Reading a nanobody's interface with a DUF493 protein, one side chain at a time

The starting design is a nanobody that sits across helices, strands and loops of its target, a DUF493 domain-containing protein from Bacteroidota. Every structure and binding outcome here is computed, not measured.

Target sequence: MQKENKDPYSNLKTRLAETNDWPSQYLYKFIYLSNPSNIEKLKDIFKPTDAKFNIKNSKNNKYTSVSVRITAKNPDLVIRYYKKVNEQIENVILL

Starting nanobody: EVQLVESGGGVVQPGRSLRLSCAASGFSLIFAYMHWVRQAPGKGLEWIGNIQILSITNYNPSLKSLVTISRDDSTNTLYLQMNSLRAEDTAIYYCARMYVTPDELIYDYWGKGTLVTVSS

This is the structural model for those sequences.
């Protein structure tokens, strides 16, 4: 039987398909403990896309929030970039 | 309105397992940054772990081998599985949603908690 009910990727894909028309503008928000190399990593990850970045640091520069807006063709593309960011940026909060 | 309702607590013997539930309404758990936190009698809050998008989980290292956090997106219910329970696991257990900005990492909604008593 093909479907695995516990696959978190499949559940997120279904929910994204239900809540959006596609293609769609998708807004990521990533929050991490400030590290100058992470913005370069994010730029490299999103290089194939039309990404627009908005970067905000906390008042004490402890945390960085990066908003990334892309034109996403489908839910699979959205999930692919969540996975890439989670793999390459330590302890990132994916919002 | 946002609500979180924990259930599944009670009196349990040491060495047993217990699964707690947290029913959420007013928002979708699949996009939320959810945490389990406990407070033993006379102690401060102790973070157990969290779950976020992609069902990515993180655990308090001292509890990692004893607990599992999961989510059923179809029922919008968060779970905490606890195994090999010990007397020191006696606590009120809360599920909480975390609000995150660069300046704030705070629990903006809490359940009322469910009491777990581990007693022989």
């Amino acid at each position: 039987m093909q479907k695995e009910n516990k696959d978190p990727y499949s559940n997120l894909k279904t929910r994204l398909a239900e809540t959006n028309d596609w293609p769609s503008q998708y807004l990521y928000k990533f929050i991490y403990l400030s590290n100058p190399s992470n913005i370069e990593k994010l730029k490299d990850i999103f290089k194939p896309t039309d990404a627009k970045f908005n970067i905000k640091n906390s008042k004490n520069n402890k945390y960085t929030s990066v908003s990334v807006r892309i034109t996403a063709k489908n839910p699979d593309l959205v999930i692919r970039y969540y996975k890439k960011v989670n793999e390459q940026i330590e302890n990132v909060i994916l919002l | 309105e946002v609500q979180l309702v924990e259930s599944g607590g009670g009196v349990v013997q040491p060495g047993r397992s217990l699964r707690l539930s947290c029913a959420a309404s007013g928002f979708s758990l699949i996009f939320a940054y959810m945490h389990w936190v406990r407070q033993a009698p006379g102690k401060g809050l102790e973070w157990i772990g969290n779950i976020q998008i992609l069902s990515i989980t993180n655990y308090n290292p001292s509890l990692k081998s004893l607990v599992t956090i999961s989510r059923d997106d179809s029922t919008n219910t968060l779970y905490l599985q606890m195994n090999s329970l010990r007397a020191e696991d006696t606590a009120i257990y809360y599920c909480a949603r975390m609000y995150v900005t660069p300046d704030e990492l705070i629990y903006d909604y809490w359940g009322k908690g469910t009491l777990v008593t581990v007693s022989s």

Residues are numbered sequentially along each chain, not by an antibody scheme. The binder's first binding loop, CDR1, lies against the target helix carrying Asn11, Leu12, Arg15 and Leu16. CDR2 meets the target's helical Tyr82, Lys83 and Asn86, as well as the loop around Leu94. CDR3 reaches the target's Ile31, Leu95 and the stretch from Lys56 to Ser65. Each mutant is made from, and compared with, the best design so far, called the parent.

1. Binder Ile30, in CDR1, rests against the target's Asn11, Leu12 and Arg15. Is Ile30His a downgrade from the parent? Yes, a predicted downgrade. The mutant has no reliable pose, so its contacts are unknown, but a polar ring may be a poor substitute for a hydrocarbon beside target Leu12.

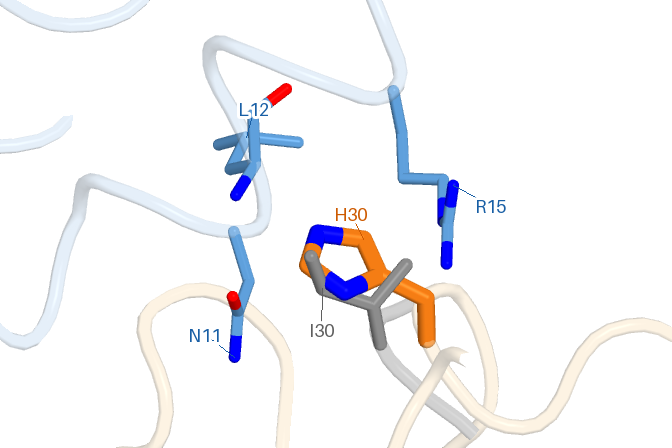
Ile30His, with the old side chain in gray, the new one in orange, and target Asn11, Leu12 and Arg15 in blue. In every panel, a dashed line is a polar contact in that particular model; the description keeps to bonds found in a majority of the models.

2. In CDR2, Gln52 hydrogen-bonds to the backbone of target Leu94. Is the binder improved by Gln52Phe? It appears not; predicted binding worsens. No convincing placement emerges. Phenylalanine cannot make that bond, and its rigid ring may fit too awkwardly to compensate.

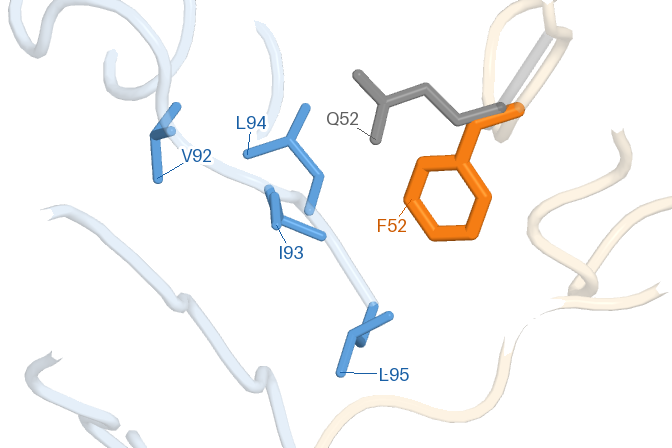
Gln52Phe beside target Val92, Ile93, Leu94 and Leu95.

3. Ser28, in CDR1, makes a hydrogen bond to target Arg15. Should Ser28Asp be considered a gain-of-binding mutant? Yes, the predicted gain is large, and it becomes the parent. Aspartate forms a salt bridge with the same arginine, and pairing opposite charges is plausibly one way to improve on serine here.

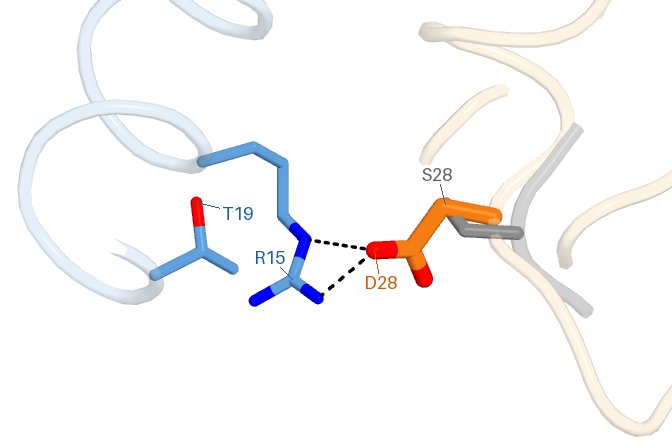
Ser28Asp with target Arg15 and Thr19.

4. Ile53, in CDR2, nestles among the target's Leu12, Tyr82 and Leu94. Following Ile53Leu, how does the binder compare with the parent? It is predicted to bind comparably, and Ile53 stays. Leucine touches the same residues, suggesting that this hydrophobic patch accepts either shape.

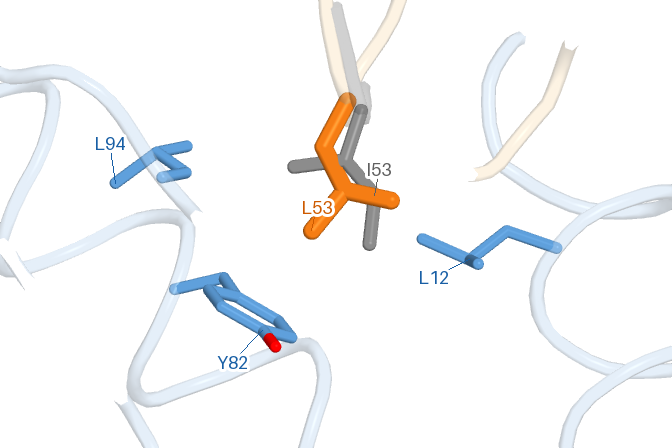
Ile53Leu among target Leu12, Tyr82 and Leu94.

5. The parent's Asp28 has its salt bridge to target Arg15. Is binding lower or higher after Asp28Leu? Neither; it is predicted to be essentially the same, so aspartate is kept. Leucine only grazes target Arg15 and Thr19. The binder's framework residue Asp73 gains a backbone hydrogen bond to Arg15, while binder Gln52 loses a bond to the backbone of target Val92 and binder Leu105 leaves target Tyr63. The salt bridge seems dispensable, though these contacts do not clearly explain why.

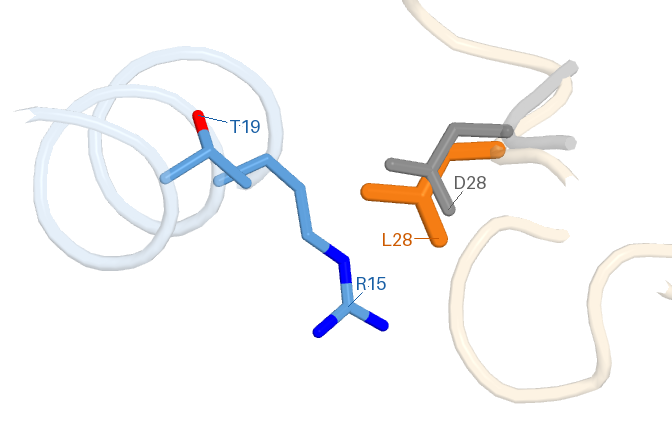
Asp28Leu next to target Arg15 and Thr19.

6. Leu54, in CDR2, lies against the target's Tyr9, Tyr82 and Lys83. Should Leu54Val count as a downgrade? Yes, a severe one in the prediction. The binder cannot be placed with confidence. Valine is shorter and branches nearer the backbone, so it may fail to reach the tyrosines.

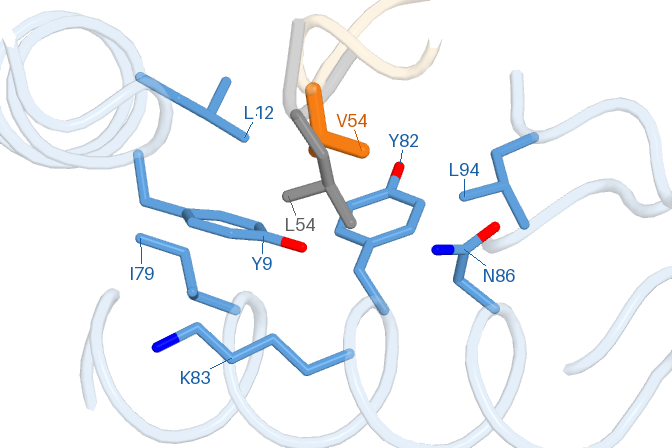
Leu54Val with nearby target residues, including Tyr9, Tyr82 and Lys83.

7. Binder Ile30 contacts Asn11, Leu12 and Arg15 on the target helix. Does Ile30Tyr improve the binder? It appears not; modelled binding is far worse. There is no dependable pose to inspect, but a large aromatic ring may be too much for the space along the helix.

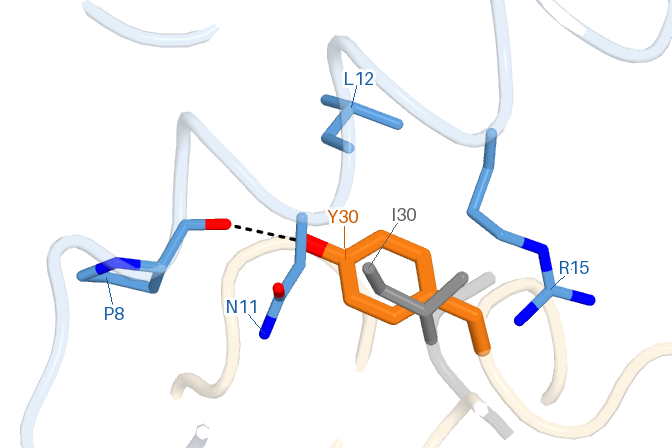
Ile30Tyr beside target Pro8, Asn11, Leu12 and Arg15.

8. Binder Asp28 pairs with the positive charge of target Arg15. Is Asp28Gln a gain-of-binding substitution? No, it is predicted to lose binding. Glutamine hydrogen-bonds to Arg15, binder Asp73 gains a backbone bond to that arginine, and binder Gln52 loses its bond to target Val92. Losing the charge may contribute, but cannot be the whole story, since uncharged leucine holds level.

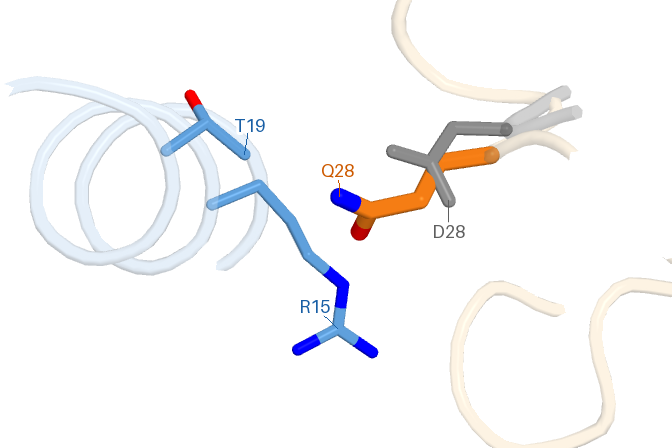
Asp28Gln with target Arg15 and Thr19.

9. Tyr33, in CDR1, leans on target Ile93. How does Tyr33Trp compare with the parent? It is expected to bind much worse. The prediction settles on no trustworthy pose, perhaps because tryptophan's double ring is too bulky beside this target loop.

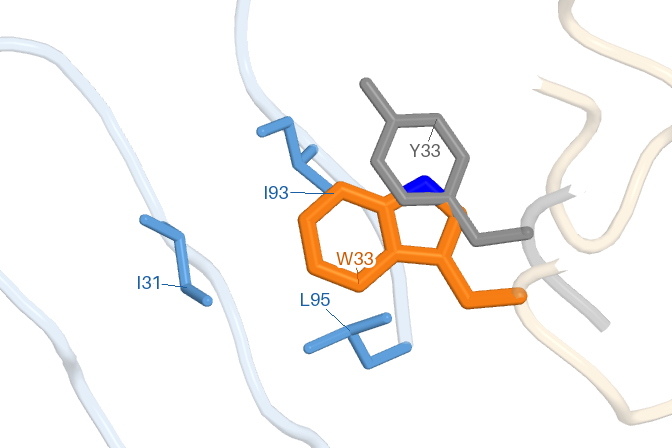
Tyr33Trp near target Ile31, Ile93 and Leu95.

10. Tyr33Lys swaps that same ring on target Ile93 for a flexible, charged chain. Is binding lower or higher? Far lower, by the prediction. The binder's placement is again uncertain, and a likely reason is the cost of putting a charge against a nonpolar surface.

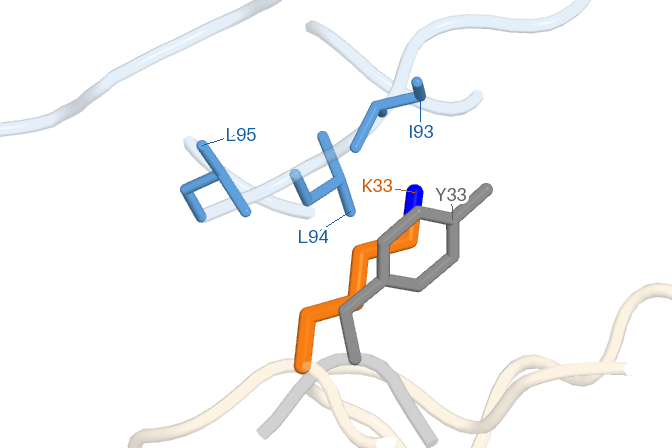
Tyr33Lys beside target Ile93, Leu94 and Leu95.

11. Tyr33Ile replaces the ring touching target Ile93 with a branched hydrocarbon. Is this a downgrade from the parent? Yes, a computed downgrade. Isoleucine touches target Ile93 and Leu95, but other contacts disappear: binder Asp73 with target Asn11, binder Pro102 with target Ser65, and the hydrogen bond from binder Asp103 to the backbone of target Lys59. The different shape may shift how the whole nanobody sits.

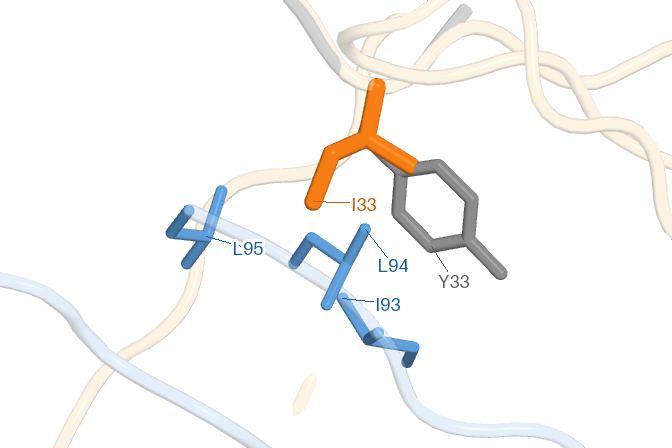
Tyr33Ile with target Ile93, Leu94 and Leu95.

12. Tyr33Phe removes only the hydroxyl from the ring resting on target Ile93. Is the binder improved? It appears not; predicted binding hardly changes, and tyrosine stays. Phenylalanine contacts target Ile93 and Leu95, while binder Gln52 loses its bond to target Val92 and binder Leu105 parts from target Tyr63. Taken together, the mutants at this position suggest that a single aromatic ring matters more than the hydroxyl.

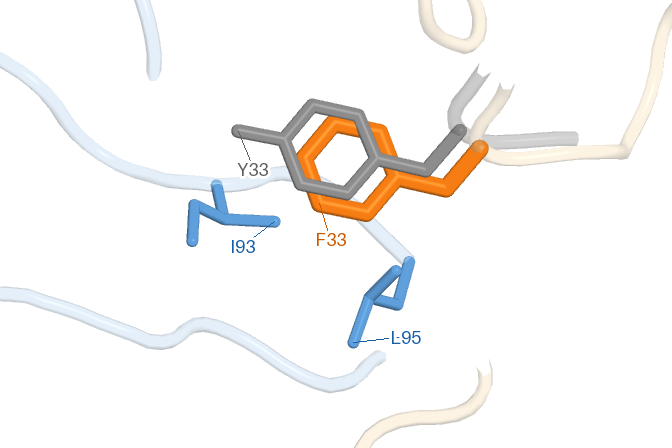
Tyr33Phe next to target Ile93 and Leu95.

13. In the current parent, Gln52 hydrogen-bonds to the backbone of target Val92 and Leu94. Should Gln52Met be considered a gain-of-binding mutant? Yes, it gains predicted binding, and Met52 joins Asp28 in the new parent. Methionine lies against target Ile93 and Leu94, and binder Tyr33 now reaches target Leu95. A flexible nonpolar chain probably molds to this greasy loop in a way that phenylalanine cannot, repaying the lost hydrogen bonds.

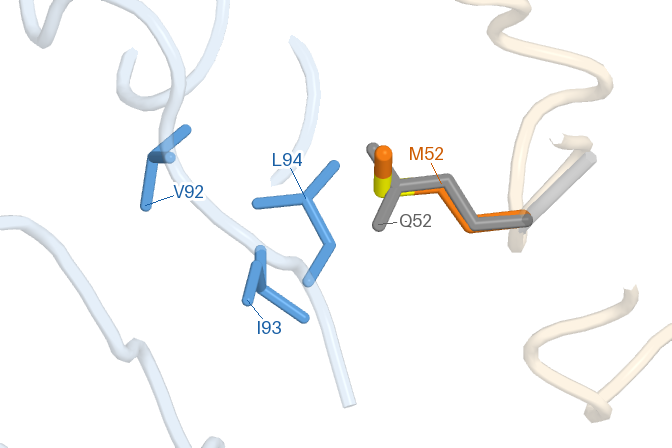
Gln52Met beside target Val92, Ile93 and Leu94.

14. Binder Ile56, in CDR2, sits against target Asn86. Following Ile56His, how does the binder compare with the parent? It binds far worse in the model. No reliable pose results. Although asparagine is polar, this spot may need isoleucine's compact packing, but a single substitution cannot separate shape from polarity.

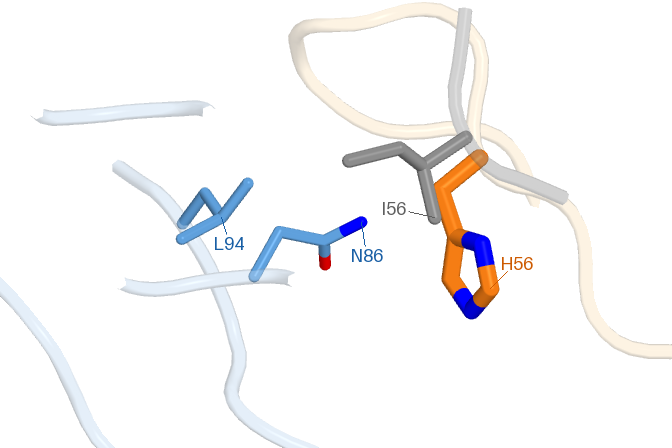
Ile56His near target Asn86 and Leu94.

15. Ile30Leu moves just one methyl branch in the side chain facing target Asn11, Leu12 and Arg15. Is binding lower or higher afterward? It is predicted to be much lower. Leucine touches the same residues, so the contacts do not explain the drop. Alongside the histidine and tyrosine results, it hints that isoleucine's exact shape matters.

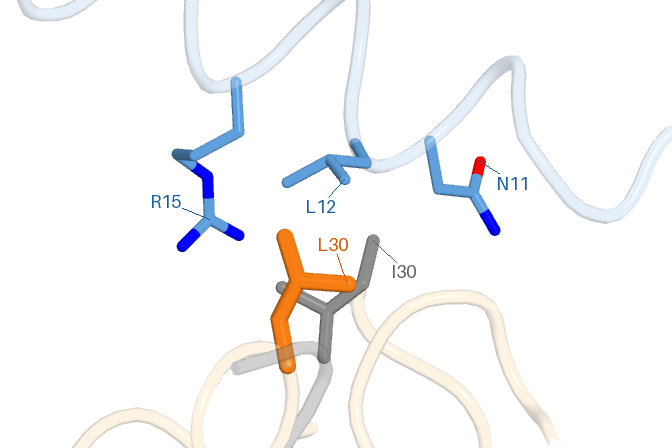
Ile30Leu with target Asn11, Leu12 and Arg15.

16. Pro102, in CDR3, touches the target's Ser58 and Ser65. Is Pro102Val a downgrade from the parent? No, it is a predicted upgrade, and Val102 is carried forward with Asp28 and Met52. Valine keeps those contacts and adds target Asn57, Tyr63 and Thr64. Its branched side chain, perhaps helped by release from proline's backbone constraint, seems to fit more fully against the strands.

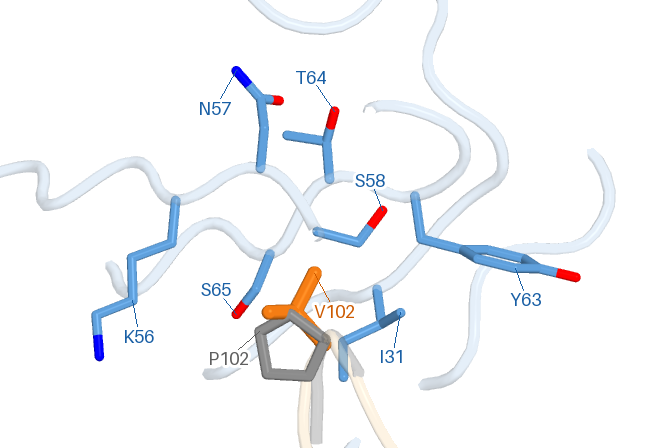
Pro102Val among target residues including Asn57, Ser58, Tyr63, Thr64 and Ser65.

17. Binder Phe31, in CDR1, covers the target's Leu12, Arg15 and Leu16. Is the binder improved by Phe31Ile? It appears not; computed binding falls sharply. Isoleucine merely brushes Arg15 and no longer meets either leucine, suggesting that hydrophobicity is not enough without the ring's reach.

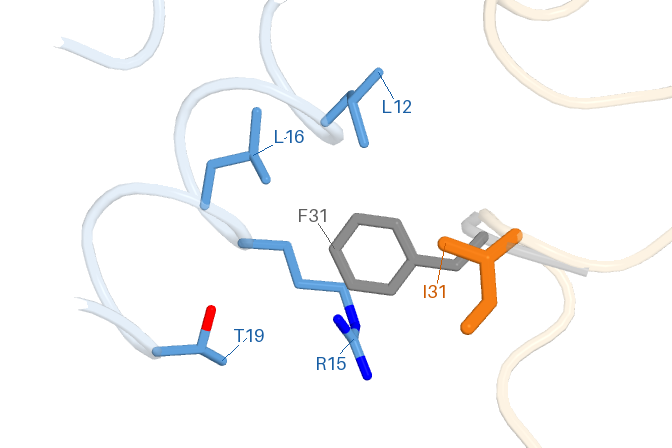
Phe31Ile beside target Leu12, Arg15, Leu16 and Thr19.

18. Binder Ile53 occupies the patch formed by target Leu12, Tyr82 and Leu94. Does Ile53Glu count as a gain of binding? No, the prediction is a heavy loss. The mutant lacks a credible pose. Since leucine is tolerated here, the likely trouble is burying a negative charge among hydrophobic side chains.

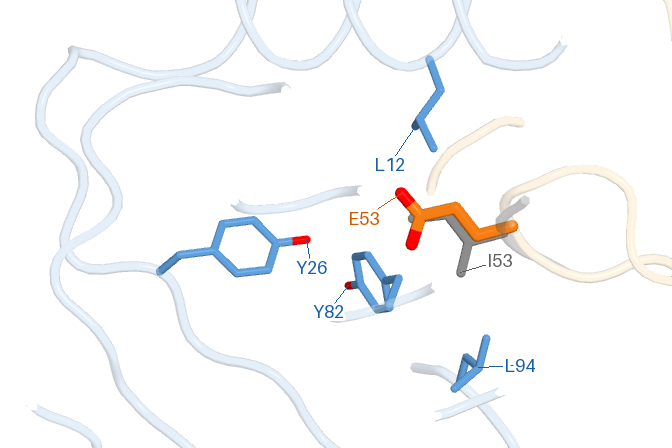
Ile53Glu laid onto the parent's pose, with target Leu12, Tyr26, Tyr82 and Leu94.

19. Asp103, in CDR3, contacts target Ser58 and Lys59 and hydrogen-bonds to the latter's backbone. After Asp103Phe, how does the binder compare with the parent? It is predicted to bind far worse. Phenylalanine only skims target Asn57, and neighboring binder Val102 loses target Asn57, Ser58 and Tyr63. Aspartate's hydrogen bond may hold this part of CDR3 in place.

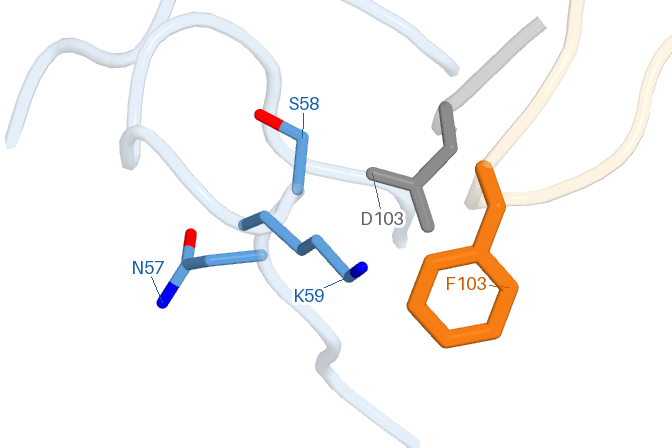
Asp103Phe near target Asn57, Ser58 and Lys59.

The best design of the series combines Ser28Asp, Gln52Met and Pro102Val. Its interface is modelled with confidence, and it is predicted to bind far better than the starting nanobody.

Final sequence: EVQLVESGGGVVQPGRSLRLSCAASGFDLIFAYMHWVRQAPGKGLEWIGNIMILSITNYNPSLKSLVTISRDDSTNTLYLQMNSLRAEDTAIYYCARMYVTVDELIYDYWGKGTLVTVSS

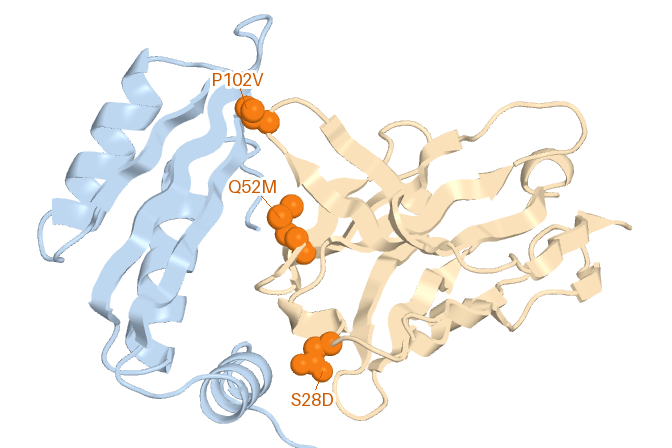
The whole final complex, with the target in pale blue, the binder in pale orange, and binder Asp28, Met52 and Val102 as orange spheres.

So what does this target want from a binder? The predictions favor a closely fitted hydrophobic surface from CDR1 and CDR2. Against the target helix bearing Leu12 and Arg15, that means isoleucine at binder position 30 and phenylalanine at 31. Around target Tyr82 and Asn86, it means isoleucine or leucine at 53, leucine at 54 and isoleucine at 56. The target loop from Ile93 to Leu95 is best met by tyrosine or phenylalanine at 33 and flexible methionine at 52.

In CDR3, the predictions favor valine at 102 against the target's strands and aspartate at 103 bonding to the backbone of target Lys59. At binder position 28, aspartate paired with target Arg15 outranks serine and glutamine, although leucine does about as well.

The predictions argue against rings at binder positions 30, 52, 56 and 103, lysine, tryptophan or isoleucine at 33, a negative charge at 53, and shorter side chains at 31 and 54. Even a conservative swap needs checking: changing isoleucine to leucine is predicted to be harmless at 53 and very costly at 30.